User: The target is a nuclear transport factor 2 family protein from Nocardia: MNYGKAVTAAEAYLKAIDGDDPQRVVDLFADEFTWEDPVGSEPLSDKTVLHQRYASAAGGIRVIQSGPIRGSHGNAAAAPFEFELRLEALGGPKRVRVVNIFTVNDAGLITSMKAYWSPEDIQDI

The starting minibinder is: MSEVEKTAEKFAVFAIMSAPSKNTEEFEKQAEEIIEEYVLDELEEFEEKFEEAIEKAKSAGLEPSEELLEVVKRVLKKIKKELQ

Predicted starting complex, target first:
Amino acid sequence: MNYGKAVTAAEAYLKAIDGDDPQRVVDLFADEFTWEDPVGSEPLSDKTVLHQRYASAAGGIRVIQSGPIRGSHGNAAAAPFEFELRLEALGGPKRVRVVNIFTVNDAGLITSMKAYWSPEDIQDI
Amino acid sequence: MSEVEKTAEKFAVFAIMSAPSKNTEEFEKQAEEIIEEYVLDELEEFEEKFEEAIEKAKSAGLEPSEELLEVVKRVLKKIKKELQ
């Protein structure tokens, strides 16, 4: 009965980052988790730090396009999507394309998120 | 906005929005390829626009990844040396 929980969590994550409330994002994560964004950076595992990072972008993220989120066997999902990043400090609005890989526990809470993106995935808009 | 300015902003935004990095080898390889391909003739403009974008972000209270800033600076120094 756990099939699709990772897809549901990924959908909730995309909705939460679009909604400008960093606590709604943090609430999707299990007590024990890793958050790596982008992949290659130091993974975060502290909800207070995670909250601070989403708070710094609060109000500046809109999900423009969501690709098909793919689940498979087990509790993981791949979520390709694009978002608009509008922070005055960044020299104008940007569009970023990214693929997130989510893993969830039996309660459907995120235990791992990995975000794949690089400078070439950033566009001016 | 010129292509070199757009490229410099992409690198700046990436450094600003990334968490601190322990392993920068893949980013360094990618940065070298992109800078050589797209900015070789305008390397000093790239450097100027990159630094300008970073200073603007710092003035606004954002903290770029120091590791990624060092990579970009190292790549620029390497490419400038190769052009001599």

Where do they meet?

Expert: The binder's first helix lies against target L85, L90, K94, W117, P119 and I122. The following loop runs along the target's D37 to E42 loop, making backbone hydrogen bonds. All structures and outcomes here come from computation, not measurement.

User: Is the V13→A/A57→S variant a poorer binder than the starting design?

Expert: Yes, it is predicted to be poorer, with no reliable placement. V13 nestles among target L90, K94 and I122, while A57 only grazes A89. Alanine may underfill that patch, though either substitution could be responsible.

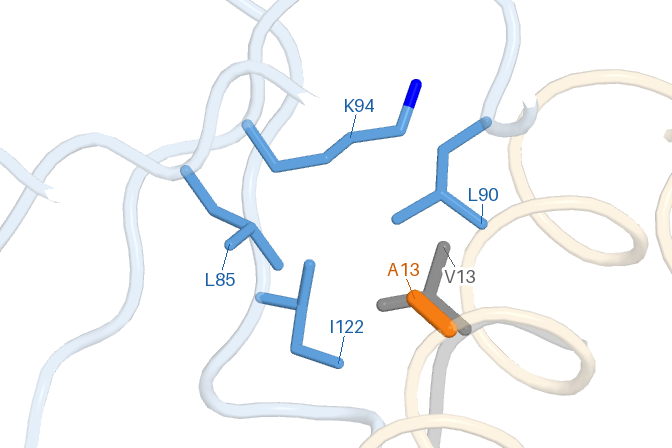
V13→A near target L90, K94 and I122, with the old side chain gray, the new one orange and target residues blue. In every panel, a dashed line is a polar contact in that particular model; some don't hold up in repeat predictions, and the text doesn't count them.

User: True or false: S18→F/A19→T weakens binding.

Expert: True, predicted binding weakens, and the docking becomes uncertain. S18 touches target P38, and A19 hydrogen-bonds to D37, backbone to backbone. Larger side chains may crowd these closely paired loops.

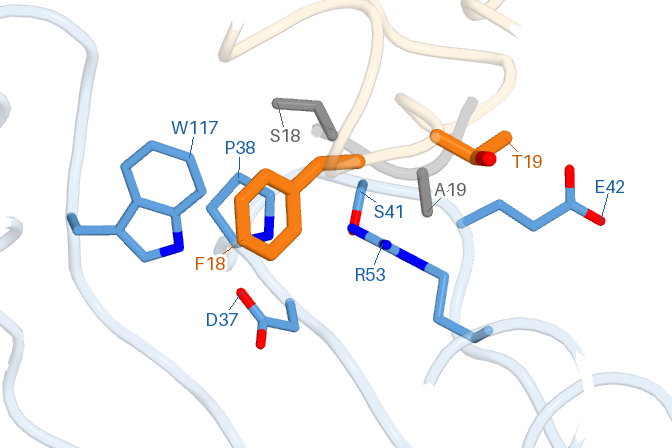
S18→F/A19→T near target D37, P38 and R53.

User: Is F14→Y/S65→R something I'd regret ordering?

Expert: No, predicted binding improves greatly, making this the running best. Y14 keeps phenylalanine's contacts with target P38, W117, S118 and P119, and neither residue at 65 steadily touches the target. The contacts don't explain the gain.

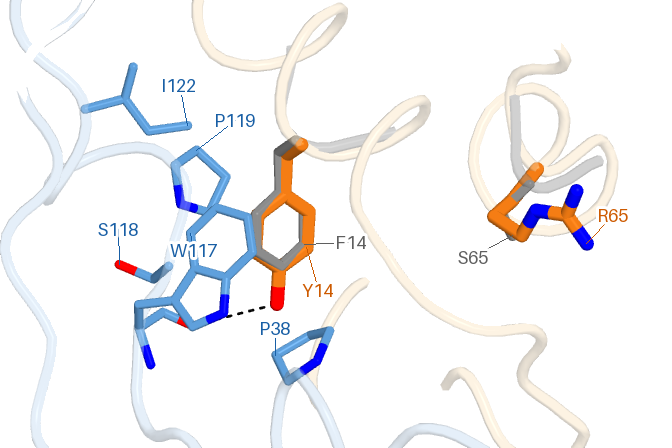
F14→Y/S65→R, with target P38, W117, S118 and P119.

User: Is F11→I/M17→F poorer than the running best?

Expert: Yes, far poorer in the model. I11 loses the ring's contact with target P119. F17 keeps methionine's contacts with R53, L85 and W117 and adds L87 and L90, but the extra contacts don't rescue the pair.

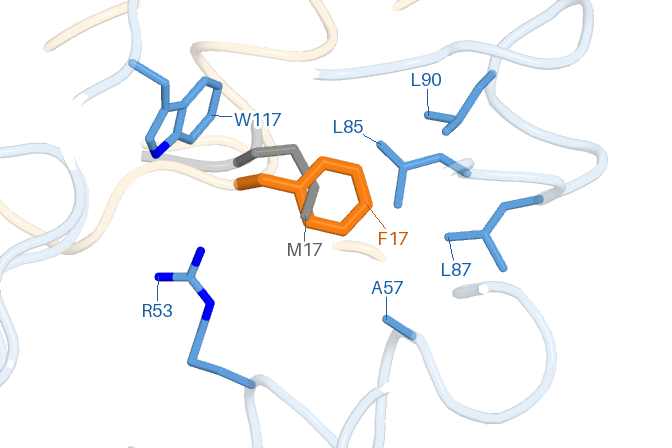
M17→F among target R53, L85, L87, L90 and W117.

User: True or false: A19→P/Q30→L weakens binding.

Expert: True, a large loss is predicted, with no dependable arrangement. Proline lacks an amide hydrogen, so it could disrupt A19's backbone pairing with target D37. Q30 only brushes S118 and P119, but leucine there may also contribute.

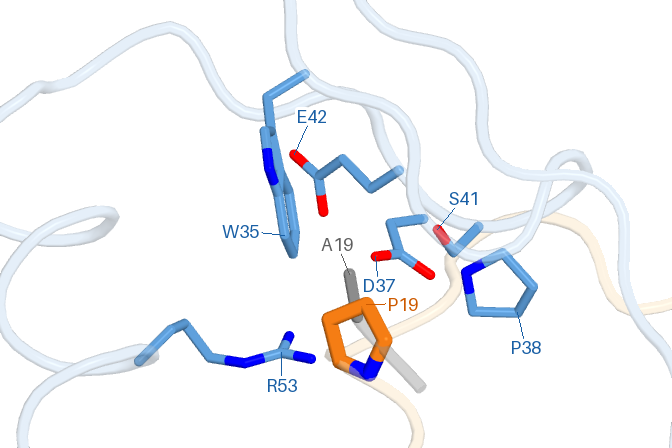
A19→P beside target D37 and P38.

User: Would I regret ordering Y14→F/A31→F?

Expert: Probably; predicted binding gets much worse. Position 14 keeps its partners and 31 stays off the interface, yet binder S18 and I34 lose target P38 and E120. Bulk at 31 might shift the helices, though the lost hydroxyl could matter too.

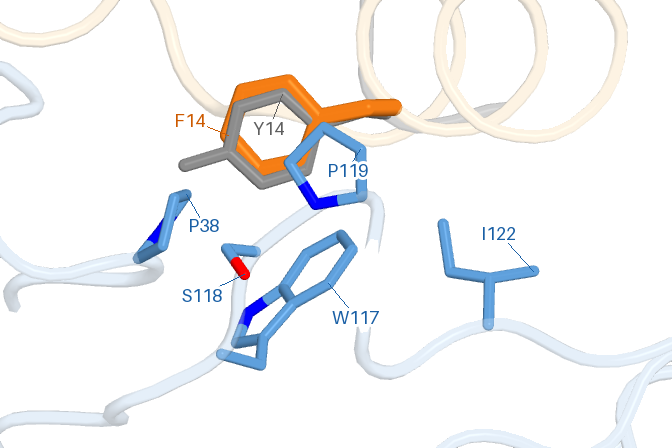
Y14→F against target P38, W117 and P119.

User: Is the Q30→W variant a poorer binder?

Expert: Yes, much poorer by prediction, and the binder can't be placed with confidence. Glutamine only skims target S118 and P119, so there may be too little room for an indole ring.

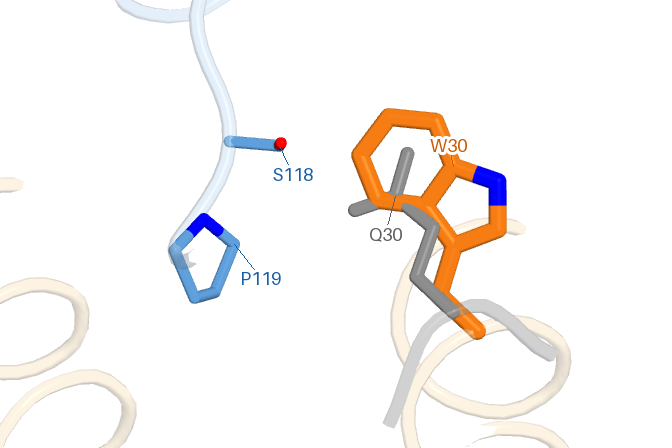
Q30→W near target S118 and P119.

User: True or false: V13→A/A60→H makes a weaker binder.

Expert: True, it is modelled as weaker. A13 keeps target I122 but loses L90 and K94, while H60 goes from alanine's faint touch on A89 to contacting E88 and A89. Both variants with A13 fall behind, suggesting this position needs more bulk.

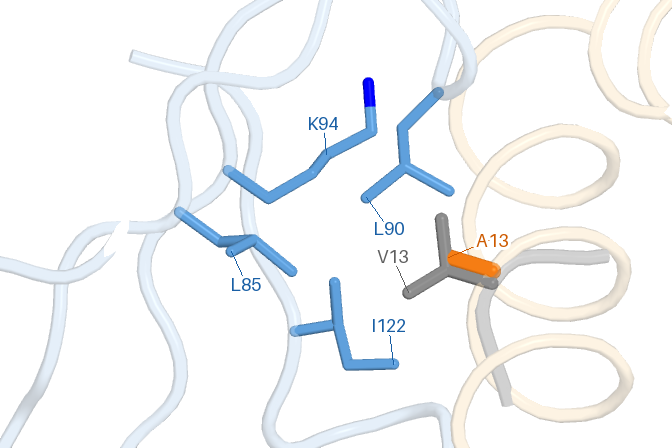
V13→A near target L90, K94 and I122.

User: Is Q30→E/K56→L an order I'd regret?

Expert: Not really; predicted binding is about unchanged, and the running best stays. E30, similar in size to glutamine, gains a hydrogen bond to target S118. L56 trades lysine's contact with A89 for glancing touches on A89 and L90. The effects may cancel, or both be small.

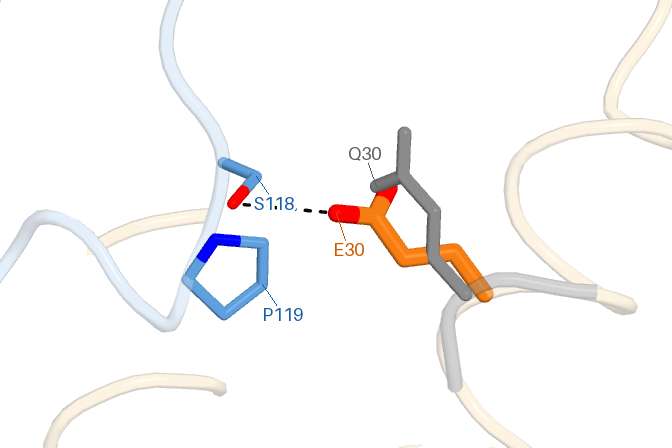
Q30→E beside target S118 and P119.

User: Does V13→I/A60→L give a poorer binder?

Expert: No, the prediction is roughly equivalent, so neither is kept. I13 meets target L90, K94 and I122 as valine does, and L60 sits more firmly against A89 without evident benefit.

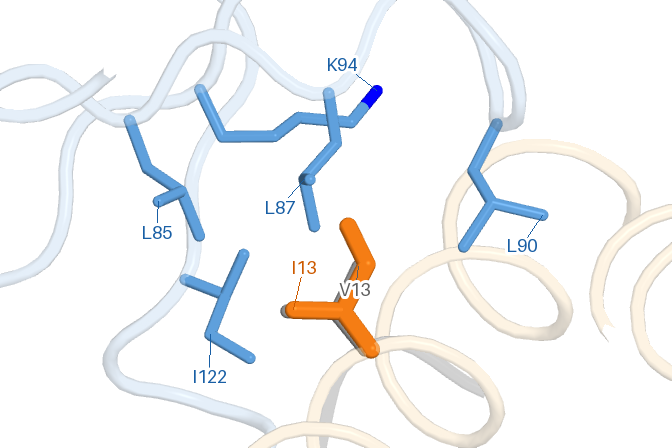
V13→I among target L90, K94 and I122.

User: True or false: V13→I alone weakens binding.

Expert: False, predicted binding strengthens, and this becomes the running best. I13 keeps target K94 and I122 and contacts L87 instead of L90, while binder K10 regains a hydrogen bond to I122's backbone. The extra carbon probably fills this hydrophobic patch better, a benefit A60→L seems to offset.

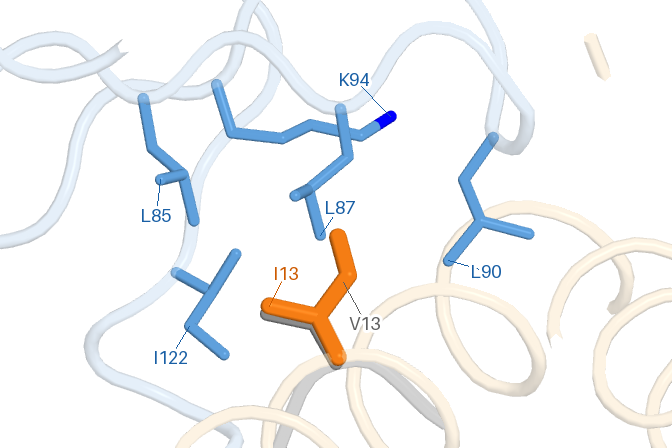
V13→I with target L87, L90, K94 and I122.

User: Would I regret F11→I/F27→A?

Expert: Probably; computed binding falls sharply, despite a new salt bridge from binder K22 to target E42. F11's contact with target P119 and F27's lighter touch both vanish. Aromatic rings stack well against proline, which may explain why both variants with I11 fare badly.

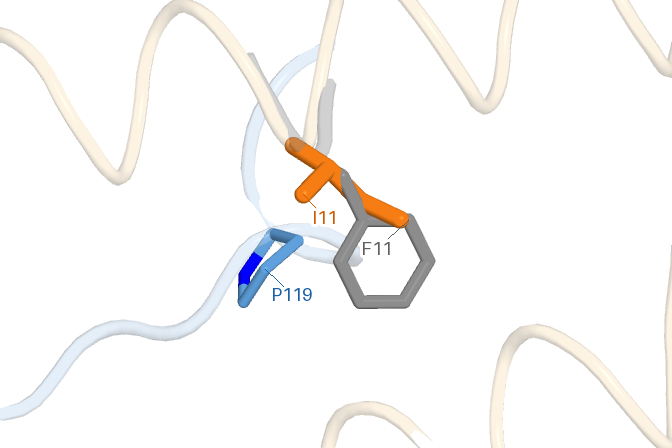
F11→I near target P119.

User: Is Y14→F/S21→Y a poorer binder than the running best?

Expert: No, it is predicted to be better and takes over as the running best. F14 keeps the same partners. Where S21 only skirts target G40, S41 and E42, Y21 rests against P38, G40 and S41. That broader contact plausibly helps, and the hydroxyl at 14 appears dispensable here.

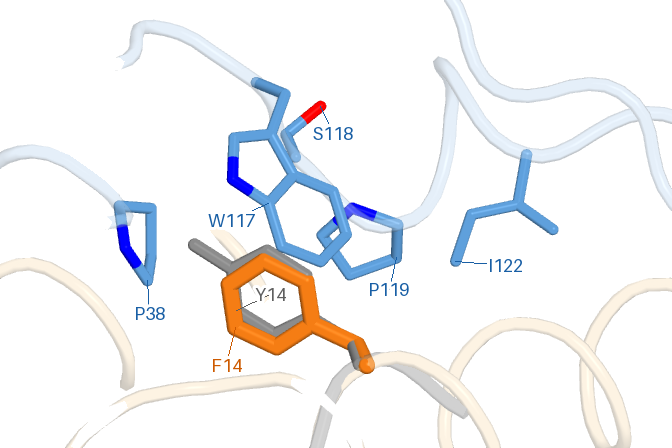
Y14→F against target P38, W117, S118 and P119.

User: True or false: S18→I/E36→K weakens binding.

Expert: True, the model shows a steep drop and no trustworthy complex. S18 touches target P38, and its backbone hydrogen-bonds to R53, while E36 has no lasting target contact. Branched isoleucine may not fit, though the charge reversal could also matter.

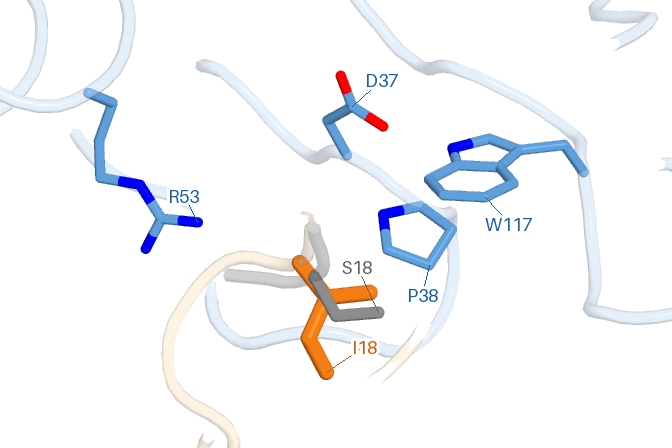
S18→I near target D37, P38 and R53.

User: Is S18→R something I'd regret ordering?

Expert: Probably; predicted binding is far worse, and the placement is again unreliable. This isolates position 18. Arginine would bring positive charge near target R53, but the losses with phenylalanine and isoleucine point to size as the shared problem.

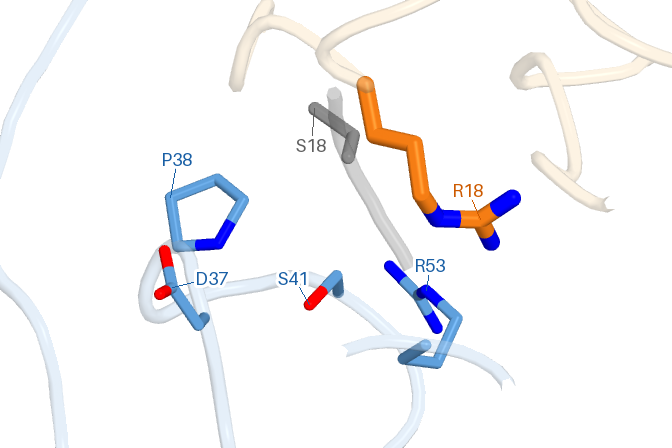
S18→R near target P38 and R53.

User: Is the Y21→L variant a poorer binder?

Expert: Yes, far poorer in the prediction. Leucine keeps target S41 but loses P38 and G40. Some contacts form elsewhere, but binder S18 loses its bond to R53, and K10 and I34 leave P119. Tyrosine's flat ring probably steadies the interface by covering the target loop.

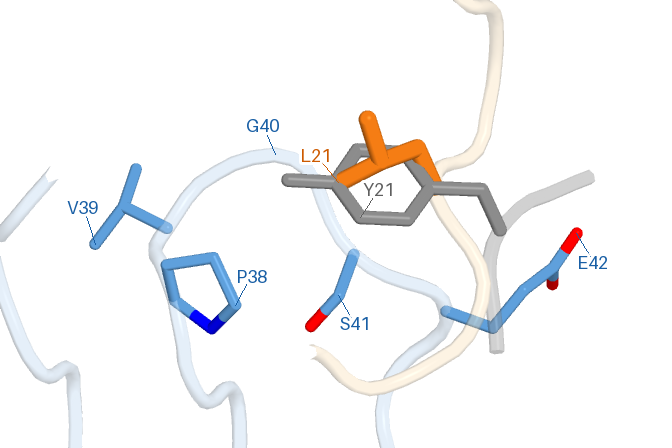
Y21→L along target P38, G40 and S41.

User: True or false: F14→A/P20→G makes a weaker binder.

Expert: True, it is expected to be much weaker, with no convincing docking. Alanine removes the ring spanning target P38, W117, S118 and P119. Glycine may loosen the loop where P20's backbone bonds to E42. Either could account for the loss.

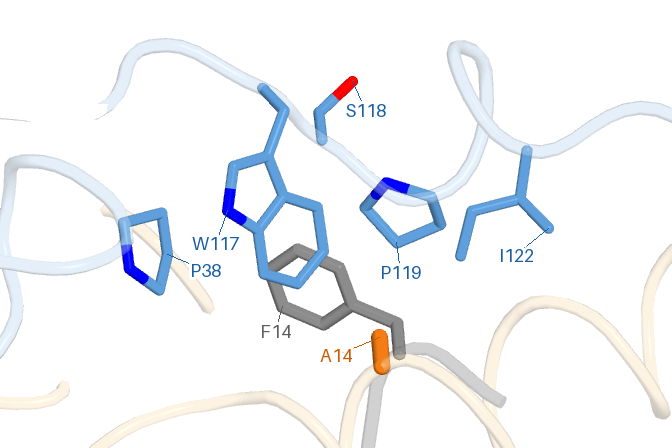
F14→A near target P38, W117 and P119.

User: Would I regret ordering K10→D/F11→W?

Expert: Probably; predicted binding gets worse. D10 still touches target I122 and gains a salt bridge to K94, but loses P119 and the hydrogen bond to I122's backbone, and puts negative charge near D124. W11 retains P119, while binder F27 and I34 lose it. Neither substitution can be singled out.

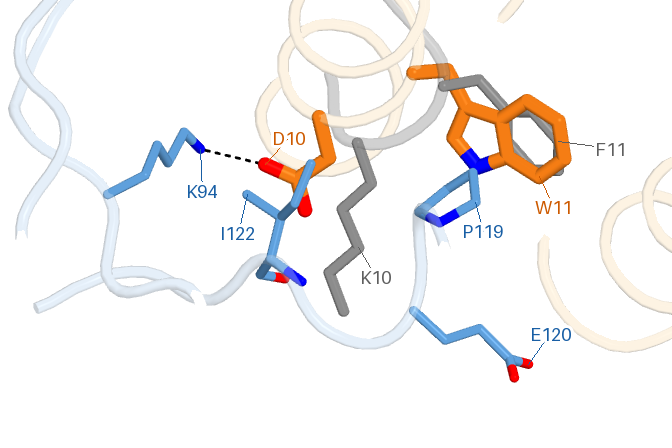
K10→D/F11→W near target K94, P119 and I122.

User: Which design is best overall?

Expert: The one carrying V13→I, S21→Y and S65→R, with position 14 back to phenylalanine. It is predicted to bind far better than the start, through a confidently modelled interface: MSEVEKTAEKFAIFAIMSAPYKNTEEFEKQAEEIIEEYVLDELEEFEEKFEEAIEKAKSAGLEPREELLEVVKRVLKKIKKELQ

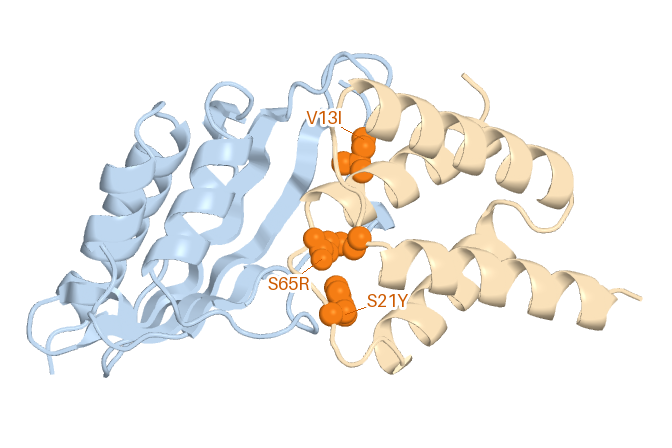
The final complex, with the target pale blue, the binder pale orange and side chains that differ from the start as orange spheres.

User: What does this target want from a binder?

Expert: The predictions favor a hydrophobic first helix: isoleucine at 13 against target L87, K94 and I122, phenylalanine or tyrosine at 14 between P38 and P119, phenylalanine at 11 against P119, and methionine at 17 against L85 and W117. At the edge, binder E9 pairs with target K94, and K10 bonds to I122's backbone. The support for 10, 11, 14 and 17 comes from paired substitutions, so it is less certain.

In the binder's loop, they favor a small serine at 18, A19 and P20 with their backbone bonds to target D37 and E42, and tyrosine at 21 over P38 to S41. R65 arrives with a large predicted gain, but its role is unexplained.

They disfavor bulk at 18, tryptophan at 30 and leucine at 21, and probably alanine at 13 or 14, isoleucine at 11 and proline at 19. Extra contact with target A89 brings no evident gain.